Shaping a minibinder against a bacterial endonuclease domain-containing protein

The surface to be covered belongs to a bacterial endonuclease domain-containing protein. A strand presents a tryptophan, neighboring helices supply acidic side chains, and loops add a mix of polar and nonpolar groups. A 94-residue minibinder lays its third and fourth helices across this patch.

Target sequence: MELTNRARELRNNPTDAEAKLWQALSARKVAGARFNRQVKIEPFICDFVARTPKLIVEIDGGQHALQTERDSSRTSHLESKGYRVIRFWNNEVLGHLDGVVAEIERALAELPSPNPSRKREGN

Starting binder: SPDDNRPGYLTEAEIDAKLAAIRAKLKAGEEIPEADLKEIFARLSVSRIYRFQRKLQEVIKDLLKTASPEEKAAYVAFFEHAADLMDIFIELKQ

Modelled complex:
Amino acid sequence: MELTNRARELRNNPTDAEAKLWQALSARKVAGARFNRQVKIEPFICDFVARTPKLIVEIDGGQHALQTERDSSRTSHLESKGYRVIRFWNNEVLGHLDGVVAEIERALAELPSPNPSRKREGN
Amino acid sequence: SPDDNRPGYLTEAEIDAKLAAIRAKLKAGEEIPEADLKEIFARLSVSRIYRFQRKLQEVIKDLLKTASPEEKAAYVAFFEHAADLMDIFIELKQ
Repeated sequence: MELTNRARELRNNPTDAEAKLWQALSARKVAGARFNRQVKIEPFICDFVARTPKLIVEIDGGQHALQTERDSSRTSHLESKGYRVIRFWNNEVLGHLDGVVAEIERALAELPSPNPSRKREGN
Repeated sequence: SPDDNRPGYLTEAEIDAKLAAIRAKLKAGEEIPEADLKEIFARLSVSRIYRFQRKLQEVIKDLLKTASPEEKAAYVAFFEHAADLMDIFIELKQ
């Protein structure tokens, strides 16, 4: 299966948690960062990516699951490409979105800006 | 979050220390008293309960990589119990 075609399918068929988080992230609503969804970073498709600060946000299974659909080698691979990866559970996004957004905002504040001229412009 | 700084709540360093202690006890085959988990969850905001449990999940997944069948059963049972307690405390705090 081509990754490009798979990414398109995922963008057209979001889970409820993906749709809810996307509404919060789209249009630079969180710290002025531009996120894209279902982004190909070979060999993976990542849920949400802010390419400039190099932040990946992923939604994983529920709090009772020990099996992740994404193994630890996935994280190591993405980190080797310079990305920071943070993850939230489906039920966390659906039931505690404000906390999720606040954590994403903190992660963005910890990452280098490409043009660090003034900190207040990222409103 | 302002909730993270309430009197009596755990700091980030204390959270990391609690996770390390749990990992060490599990690896040694020691039981972790339910009261220890209850104390942790009681001293965290909702956001930090989720983060603690996500970090605990990663500890358990790492331990499972080299676990015997008996150790696997114990780690899974512990995590399932911790997840049940988490659900209770999140509901109580919301």

All structures and binding effects here come from computed models of the complex, not from measurement. Each variant is built on and compared with the baseline, the best design so far. Replacements are always in the binder.

Y50F removes the hydroxyl from Tyr50, which sits on helix 3 against the target's Glu92 and His96. The replacement is predicted to be detrimental to binding and is dropped. No reliable binding arrangement emerges, so a role for the hydroxyl beside these polar residues is only an inference.

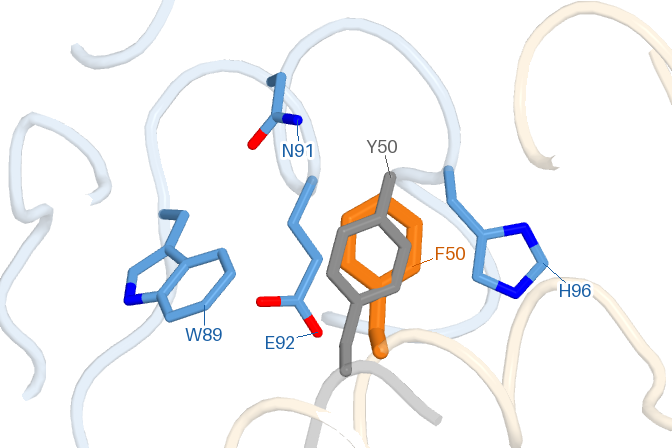
Y50F, with the old side chain gray, the new one orange, and target residues Trp89, Asn91, Glu92 and His96 blue. Only one of the repeated predictions is pictured each time, with dashes for its possible hydrogen bonds; some don't hold up in repeat predictions, and the text doesn't count them.

R54Q/K65A/F79I alters both helices. Arg54, on helix 3, forms salt bridges with the target's Glu92 and Glu103, hydrogen bonds to its Arg87 backbone, and lies against Arg87, Phe88 and Trp89. Binder Lys65 has no stable partner, while Phe79, on helix 4, touches target His64 and Leu66. Computationally, this variant binds far less favorably than the baseline. Its placement is uncertain; losing the arginine network is a plausible cause, though not an isolated one.

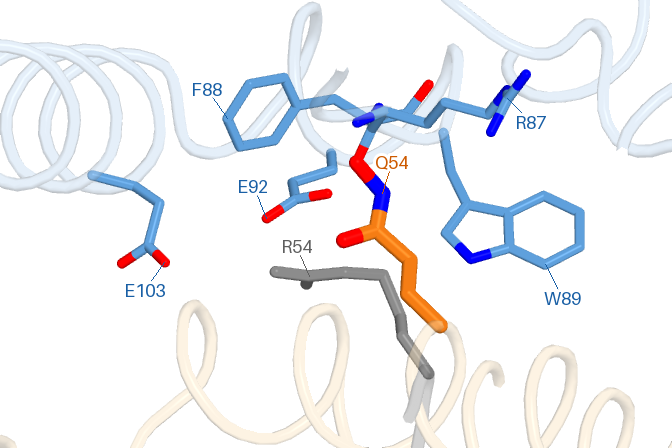
R54Q beside target Arg87, Phe88, Trp89, Glu92 and Glu103.

E91L replaces a helix 4 glutamate that has no lasting contact with the target. Predicted tightness is essentially unchanged, and the baseline stays. The leucine finds no partner either, which probably explains the result, although binder Lys61 loses touch with target Thr68.

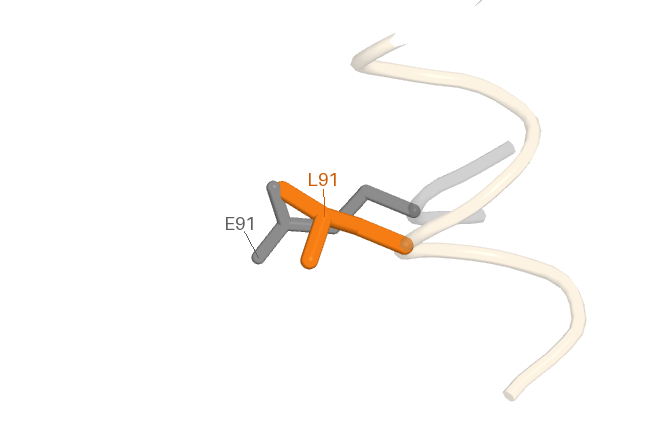
E91L, with no target residue near enough to draw.

A83E puts a charge on helix 4, where Ala83 rests against target His64. In the model it leaves interaction strength about the same, and it is not kept. Glu83 grazes target Arg11 and the binder shifts: its Arg54 trades salt bridges with target Glu92 and Glu103 for one with Asp60. Gains and losses may cancel.

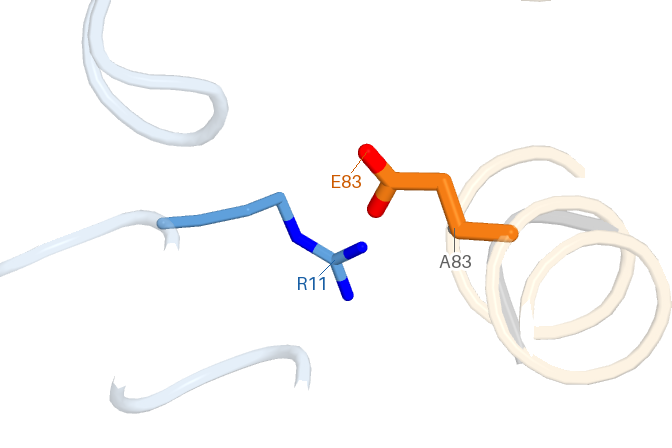
A83E near target Arg11, with the old binder laid onto the new pose.

R51E reverses a charge on helix 3, where Arg51 pairs with target Glu103 but also lies near the like-charged Arg106. The predicted effect on binding is harmful, so arginine stays. The complex cannot be modelled with confidence, but repulsion from Glu103 plausibly outweighs any attraction to Arg106.

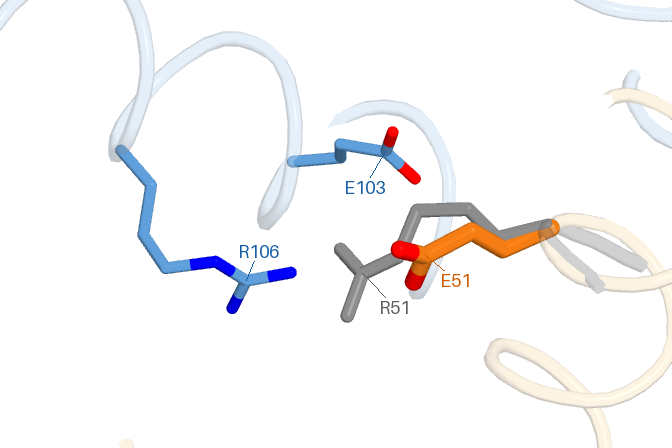
R51E laid onto the earlier pose, with target Glu103 and Arg106.

R54A cuts back the arginine that links the target's strand to its Glu92 and Glu103. The computed binding compares unfavorably with the baseline. There is no dependable structure to inspect, but this single replacement supports the inference that the long, positive side chain matters in its own right.

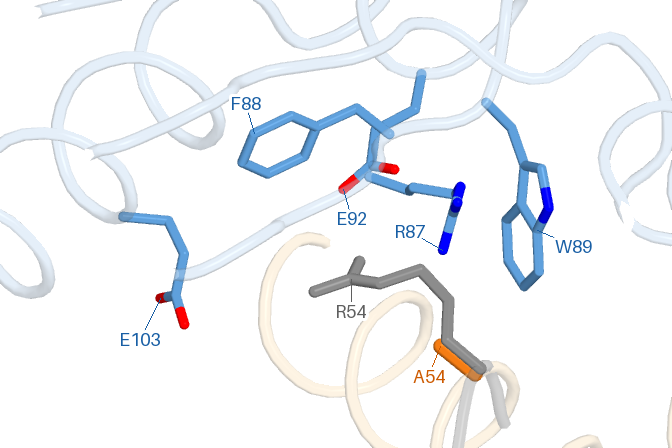
R54A among target Arg87, Phe88, Trp89, Glu92 and Glu103.

P2E/D3E/Q53R changes two loop residues without steady contacts, along with Gln53, which leans from helix 3 onto target Trp89. This sequence is expected to bind more loosely and is set aside. It has no well-defined placement. Arginine may crowd the tryptophan, though the loop replacements cannot be excluded as causes.

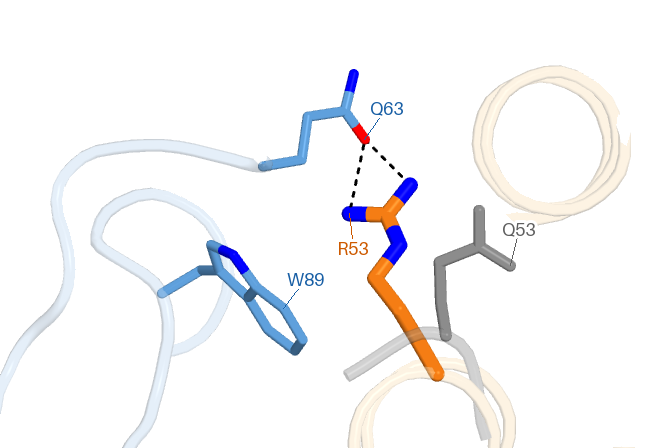
Q53R next to target Gln63 and Trp89.

F79N exchanges the ring touching target His64 and Leu66 for a small amide. It leaves predicted binding much as it is, and the baseline stands. Asn79 still touches Leu66 and hydrogen bonds to the target's Gln63 backbone, while binder Gln57 gains backbone bonds to the same loop. These polar contacts may offset the lost packing.

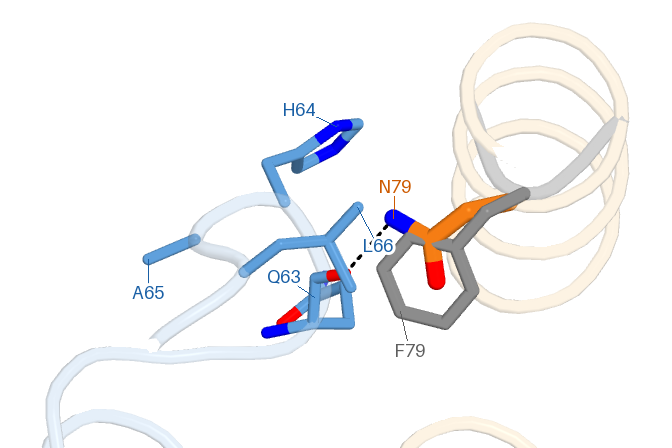
F79N with target Gln63, His64, Ala65 and Leu66.

F79V/M86N/D87N reworks helix 4. Phe79 touches target His64 and Leu66, Met86 lies on target Gln63 and Trp89, and Asp87 hydrogen bonds to target Gln63 and His64. The combination is predicted to be severely detrimental and is discarded. No trustworthy arrangement results; reduced nonpolar surface and a lost charge may together loosen this helix's hold.

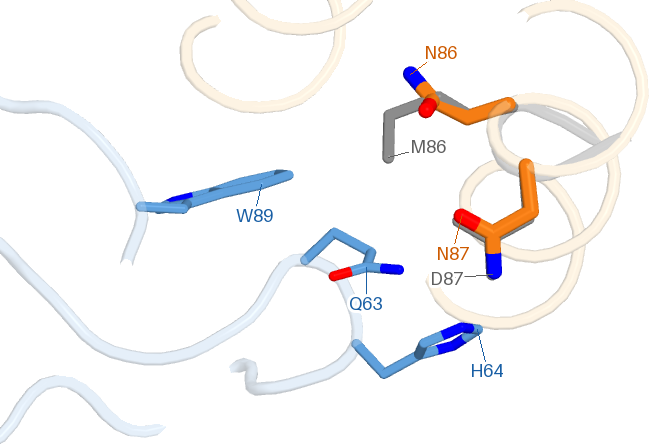
D87N and M86N laid onto the earlier pose, with target Gln63, His64 and Trp89.

Q53G removes the glutamine side chain that leans on target Trp89. Computationally, this binder binds far more favorably, and it becomes the baseline. Gly53 only brushes Trp89, and binder Met86 loses contact with target Gln63, so these contacts alone do not explain the gain. Glycine usually costs helix stability, but here it may give the tryptophan room, a reading consistent with the variant containing the bulkier Q53R.

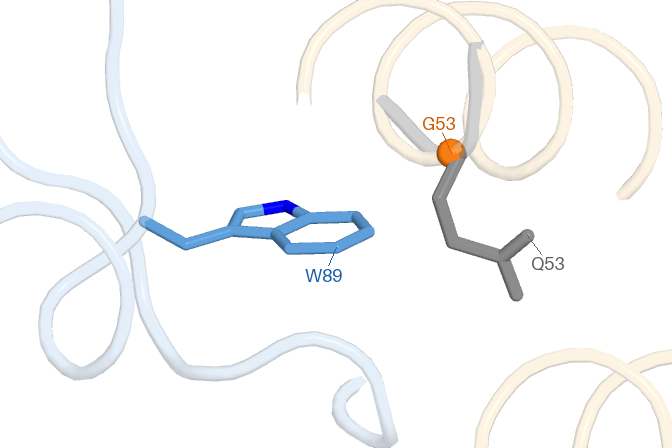
Q53G and target Trp89, with the old binder superimposed on the new pose.

A83E is now made in the Gly53 baseline, where Ala83 touches target His64 and hydrogen bonds through its backbone to Gln63. The sequence is predicted to bind more loosely, so alanine stays. Glu83 rests against Gln63 but keeps neither original interaction, which may account for the loss. A replacement that is neutral in one background can cost something in another.

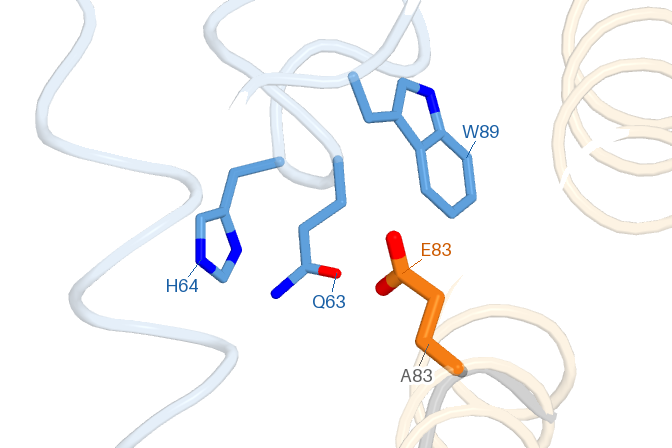
A83E beside target Gln63, His64 and Trp89.

Y50F/A83E/E91L combines familiar replacements. In this baseline Tyr50 touches target Trp89, Glu92 and His96, Ala83 meets target Gln63 and His64, and Glu91 has no partner. Together they greatly weaken the modelled interaction. Phe50 leaves Trp89, Glu83 moves onto it, and Leu91 reaches target Leu3. Binder Asp84 gains salt bridges to target Arg8 and Arg11, apparently too little to repay the hydrogen bonds lost from Ser47 to target His96 and from Gln57 to target Trp89.

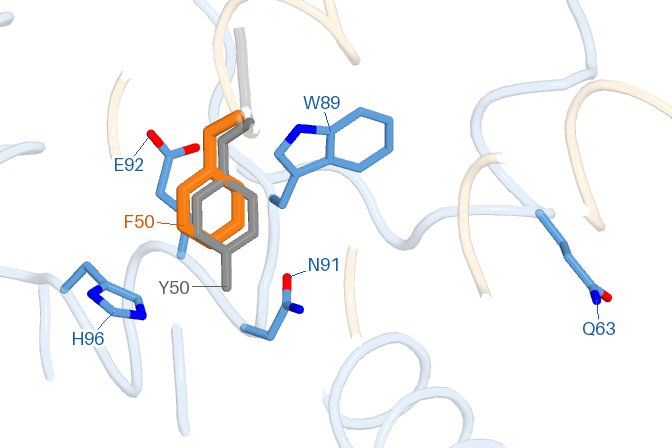
Y50F with target Gln63, Trp89, Asn91, Glu92 and His96.

V76T introduces a hydroxyl where Val76, on helix 4, touches target Leu66. It is predicted to be neutral for binding and is not adopted here. Threonine keeps the contact, probably because its branched shape resembles valine's.

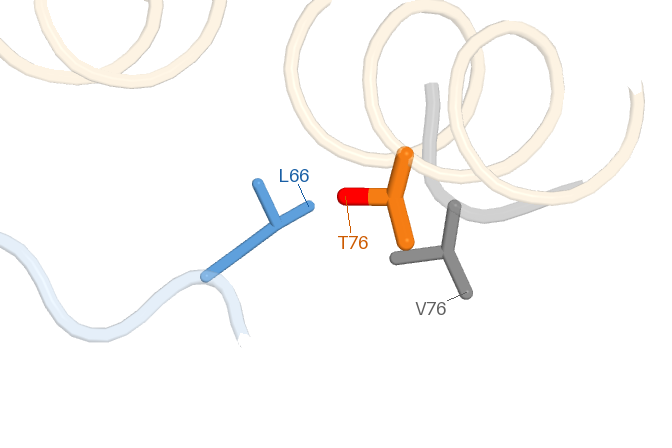
V76T next to target Leu66.

Q57K replaces a helix 3 glutamine that lies against target Trp89 and hydrogen bonds both to it and to the Ala65 backbone. The computed binding is far less favorable than the baseline's. Lys57 keeps the backbone bond and touches target Leu66 and Trp89, but the bond to the tryptophan disappears. The likely reason is that glutamine can accept a hydrogen bond from the indole NH, whereas lysine's charged amine only donates.

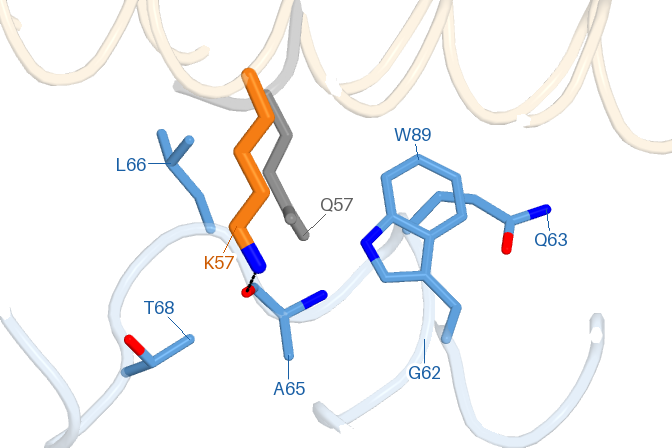
Q57K among target Gly62, Gln63, Ala65, Leu66, Thr68 and Trp89.

D3E/Q57K/A83E changes the unengaged loop residue Asp3, the glutamine bonded to target Ala65 and Trp89, and the alanine beside target Gln63 and His64. The sequence is expected to bind much more loosely and is dropped. The binder shifts, with Lys57 on target Thr68 and Glu83 hydrogen bonded to target Trp89. Binder Ser47 releases target His96, and binder Ile60 and Lys61 leave target Leu66, suggesting disruption across the site.

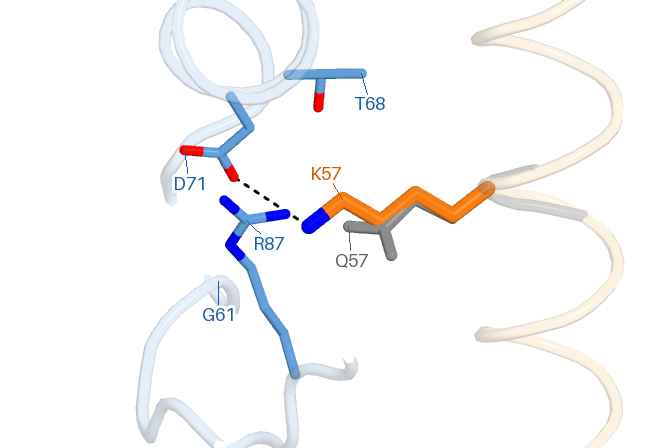
Q57K with target Gly61, Thr68, Asp71 and Arg87, the old binder laid onto the new pose.

K61M/F79H/E80Q alters the residues facing the target's loop: Lys61 on helix 3 touches its Leu66, Phe79 its Gln63 and Leu66, and Glu80 just reaches its His64. The set sharply weakens the predicted interaction. The binder slides, bringing Met61 to target Asp71 and Ser72, His79 to target Thr68, and Gln80 to target Ala65. Again Ser47 and Gln57 lose their bonds to target His96 and Trp89, a plausible cost of the move.

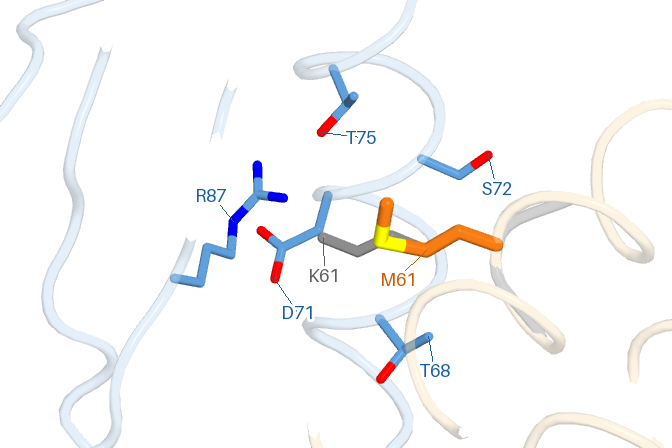
K61M with target Thr68, Asp71, Ser72, Thr75 and Arg87, the old binder overlaid on the new pose.

Y50F/A83Q/M86F replaces Tyr50, which touches target Trp89, Glu92 and His96, Ala83, beside target Gln63 and His64, and Met86, also on Trp89. It is predicted to be detrimental, and the baseline holds. In a shifted arrangement, Phe50 meets target Phe88, Glu92, Gly99 and Val100, while Gln83 and Phe86 both touch the tryptophan. Binder Val46 and Ser47 abandon target His96, which may outweigh the serine's new bonds to target Glu103 and Arg106.

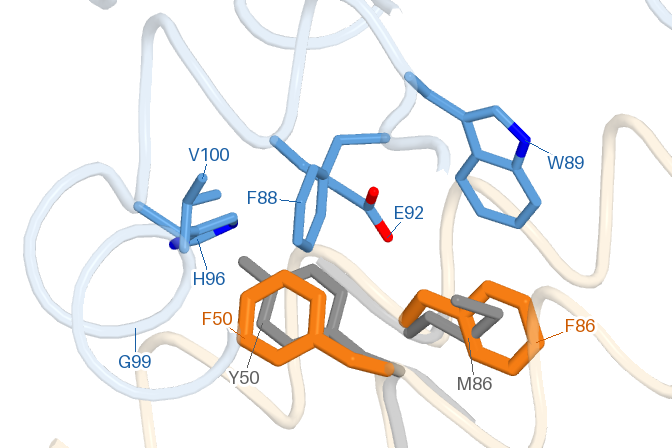
Y50F and M86F with target Phe88, Trp89, Glu92, His96, Gly99 and Val100, the old binder laid onto the new pose.

K61F/V76T/I88V changes Lys61 and Val76, both touching target Leu66, and Ile88, a helix 4 residue with no steady partner. This sequence is predicted to bind more tightly and becomes the baseline. Phe61 spreads across target Gln67, Thr68, Glu69 and Arg70, while Thr76 and Val88 make no lasting contact. Binder Glu58 gains a salt bridge to target Arg70 and Asp87 a hydrogen bond to target His64, although packing on Leu66 is lost. The broad ring is the likeliest contributor, given that V76T alone is neutral, but no variant isolates it.

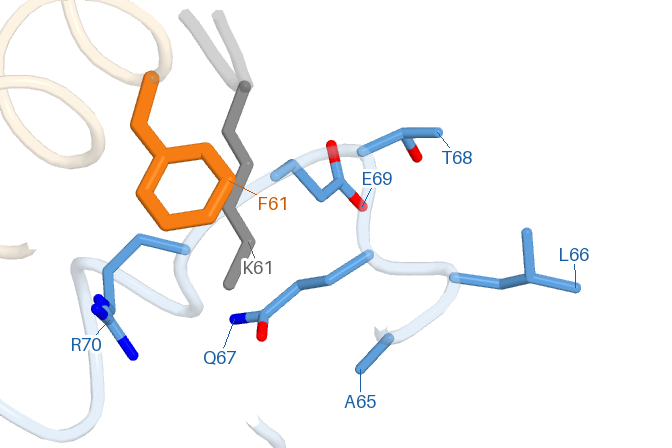
K61F along the target residues from Ala65 to Arg70.

R54V/E58F/F61L changes helix 3 at Arg54, which holds the target's strand, Glu92 and Glu103, at Glu58, paired with target Arg70, and at Phe61, which covers the target's loop. The modelled binding is looser, and the variant is not kept. Val54 touches only target Trp89, Phe58 meets target Asp71 and Arg87, and Leu61 meets target Leu66 and Thr68. As the binder shifts, its Arg51 takes over several of Arg54's former contacts, evidently without making up for all the changes.

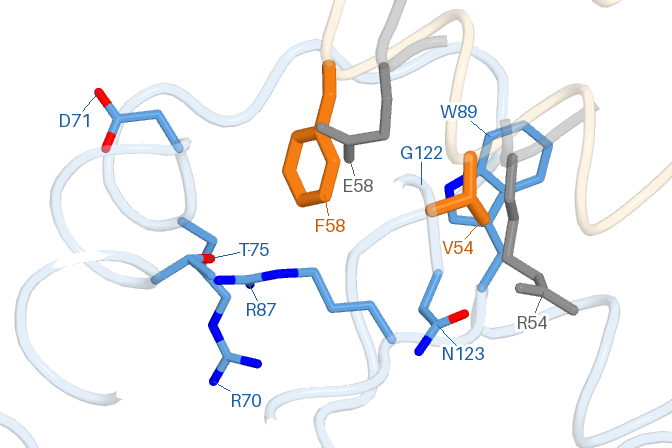
R54V and E58F with target residues including Arg70, Asp71, Arg87 and Trp89.

The best design overall therefore carries Q53G/K61F/V76T/I88V, and it is predicted to bind far better than the starting binder, with a confidently modelled interface.

Final binder: SPDDNRPGYLTEAEIDAKLAAIRAKLKAGEEIPEADLKEIFARLSVSRIYRFGRKLQEVIFDLLKTASPEEKAAYTAFFEHAADLMDVFIELKQ

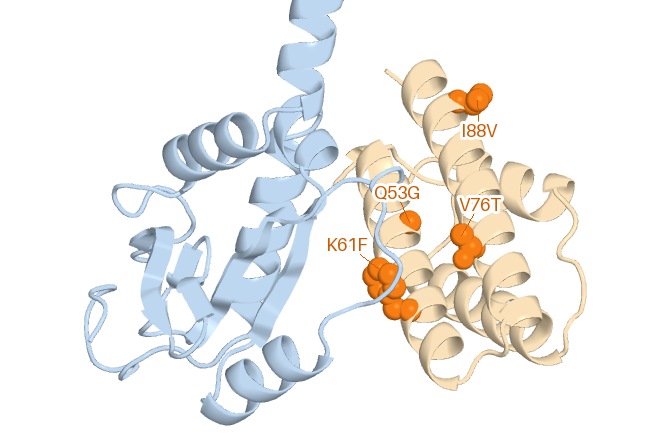
The whole final complex, with the target pale blue, the binder pale orange, and side chains that differ from the start as orange spheres.

The predictions favor a binder organized around the target's Trp89. On helix 3 they favor glycine at position 53, probably for the room it leaves, and glutamine at 57 to hydrogen bond with the indole. Position 54 suits arginine, which reaches both the target's strand backbone and its Glu92 and Glu103. Tyrosine is preferred to phenylalanine at 50, where it joins Val46 and Ser47 in holding target His96. Farther along, an aromatic ring at 61 and glutamate at 58 appear to suit the target's loop from Gln67 to Arg70, though that evidence comes from combined replacements.

On helix 4, the favored design keeps a small Ala83 against target Gln63, a nonpolar Met86 on target Trp89, and Asp87 bonded to target Gln63 and His64. Binder positions 76, 79 and 91 each tolerate the single replacement tried. The predictions argue against shortening Arg54, placing an acid at 51 or lysine at 57, and enlarging Ala83 once Gly53 is present. They also disfavor new peripheral contacts that come at the expense of the hydrogen bonds to the target's Trp89 and His96.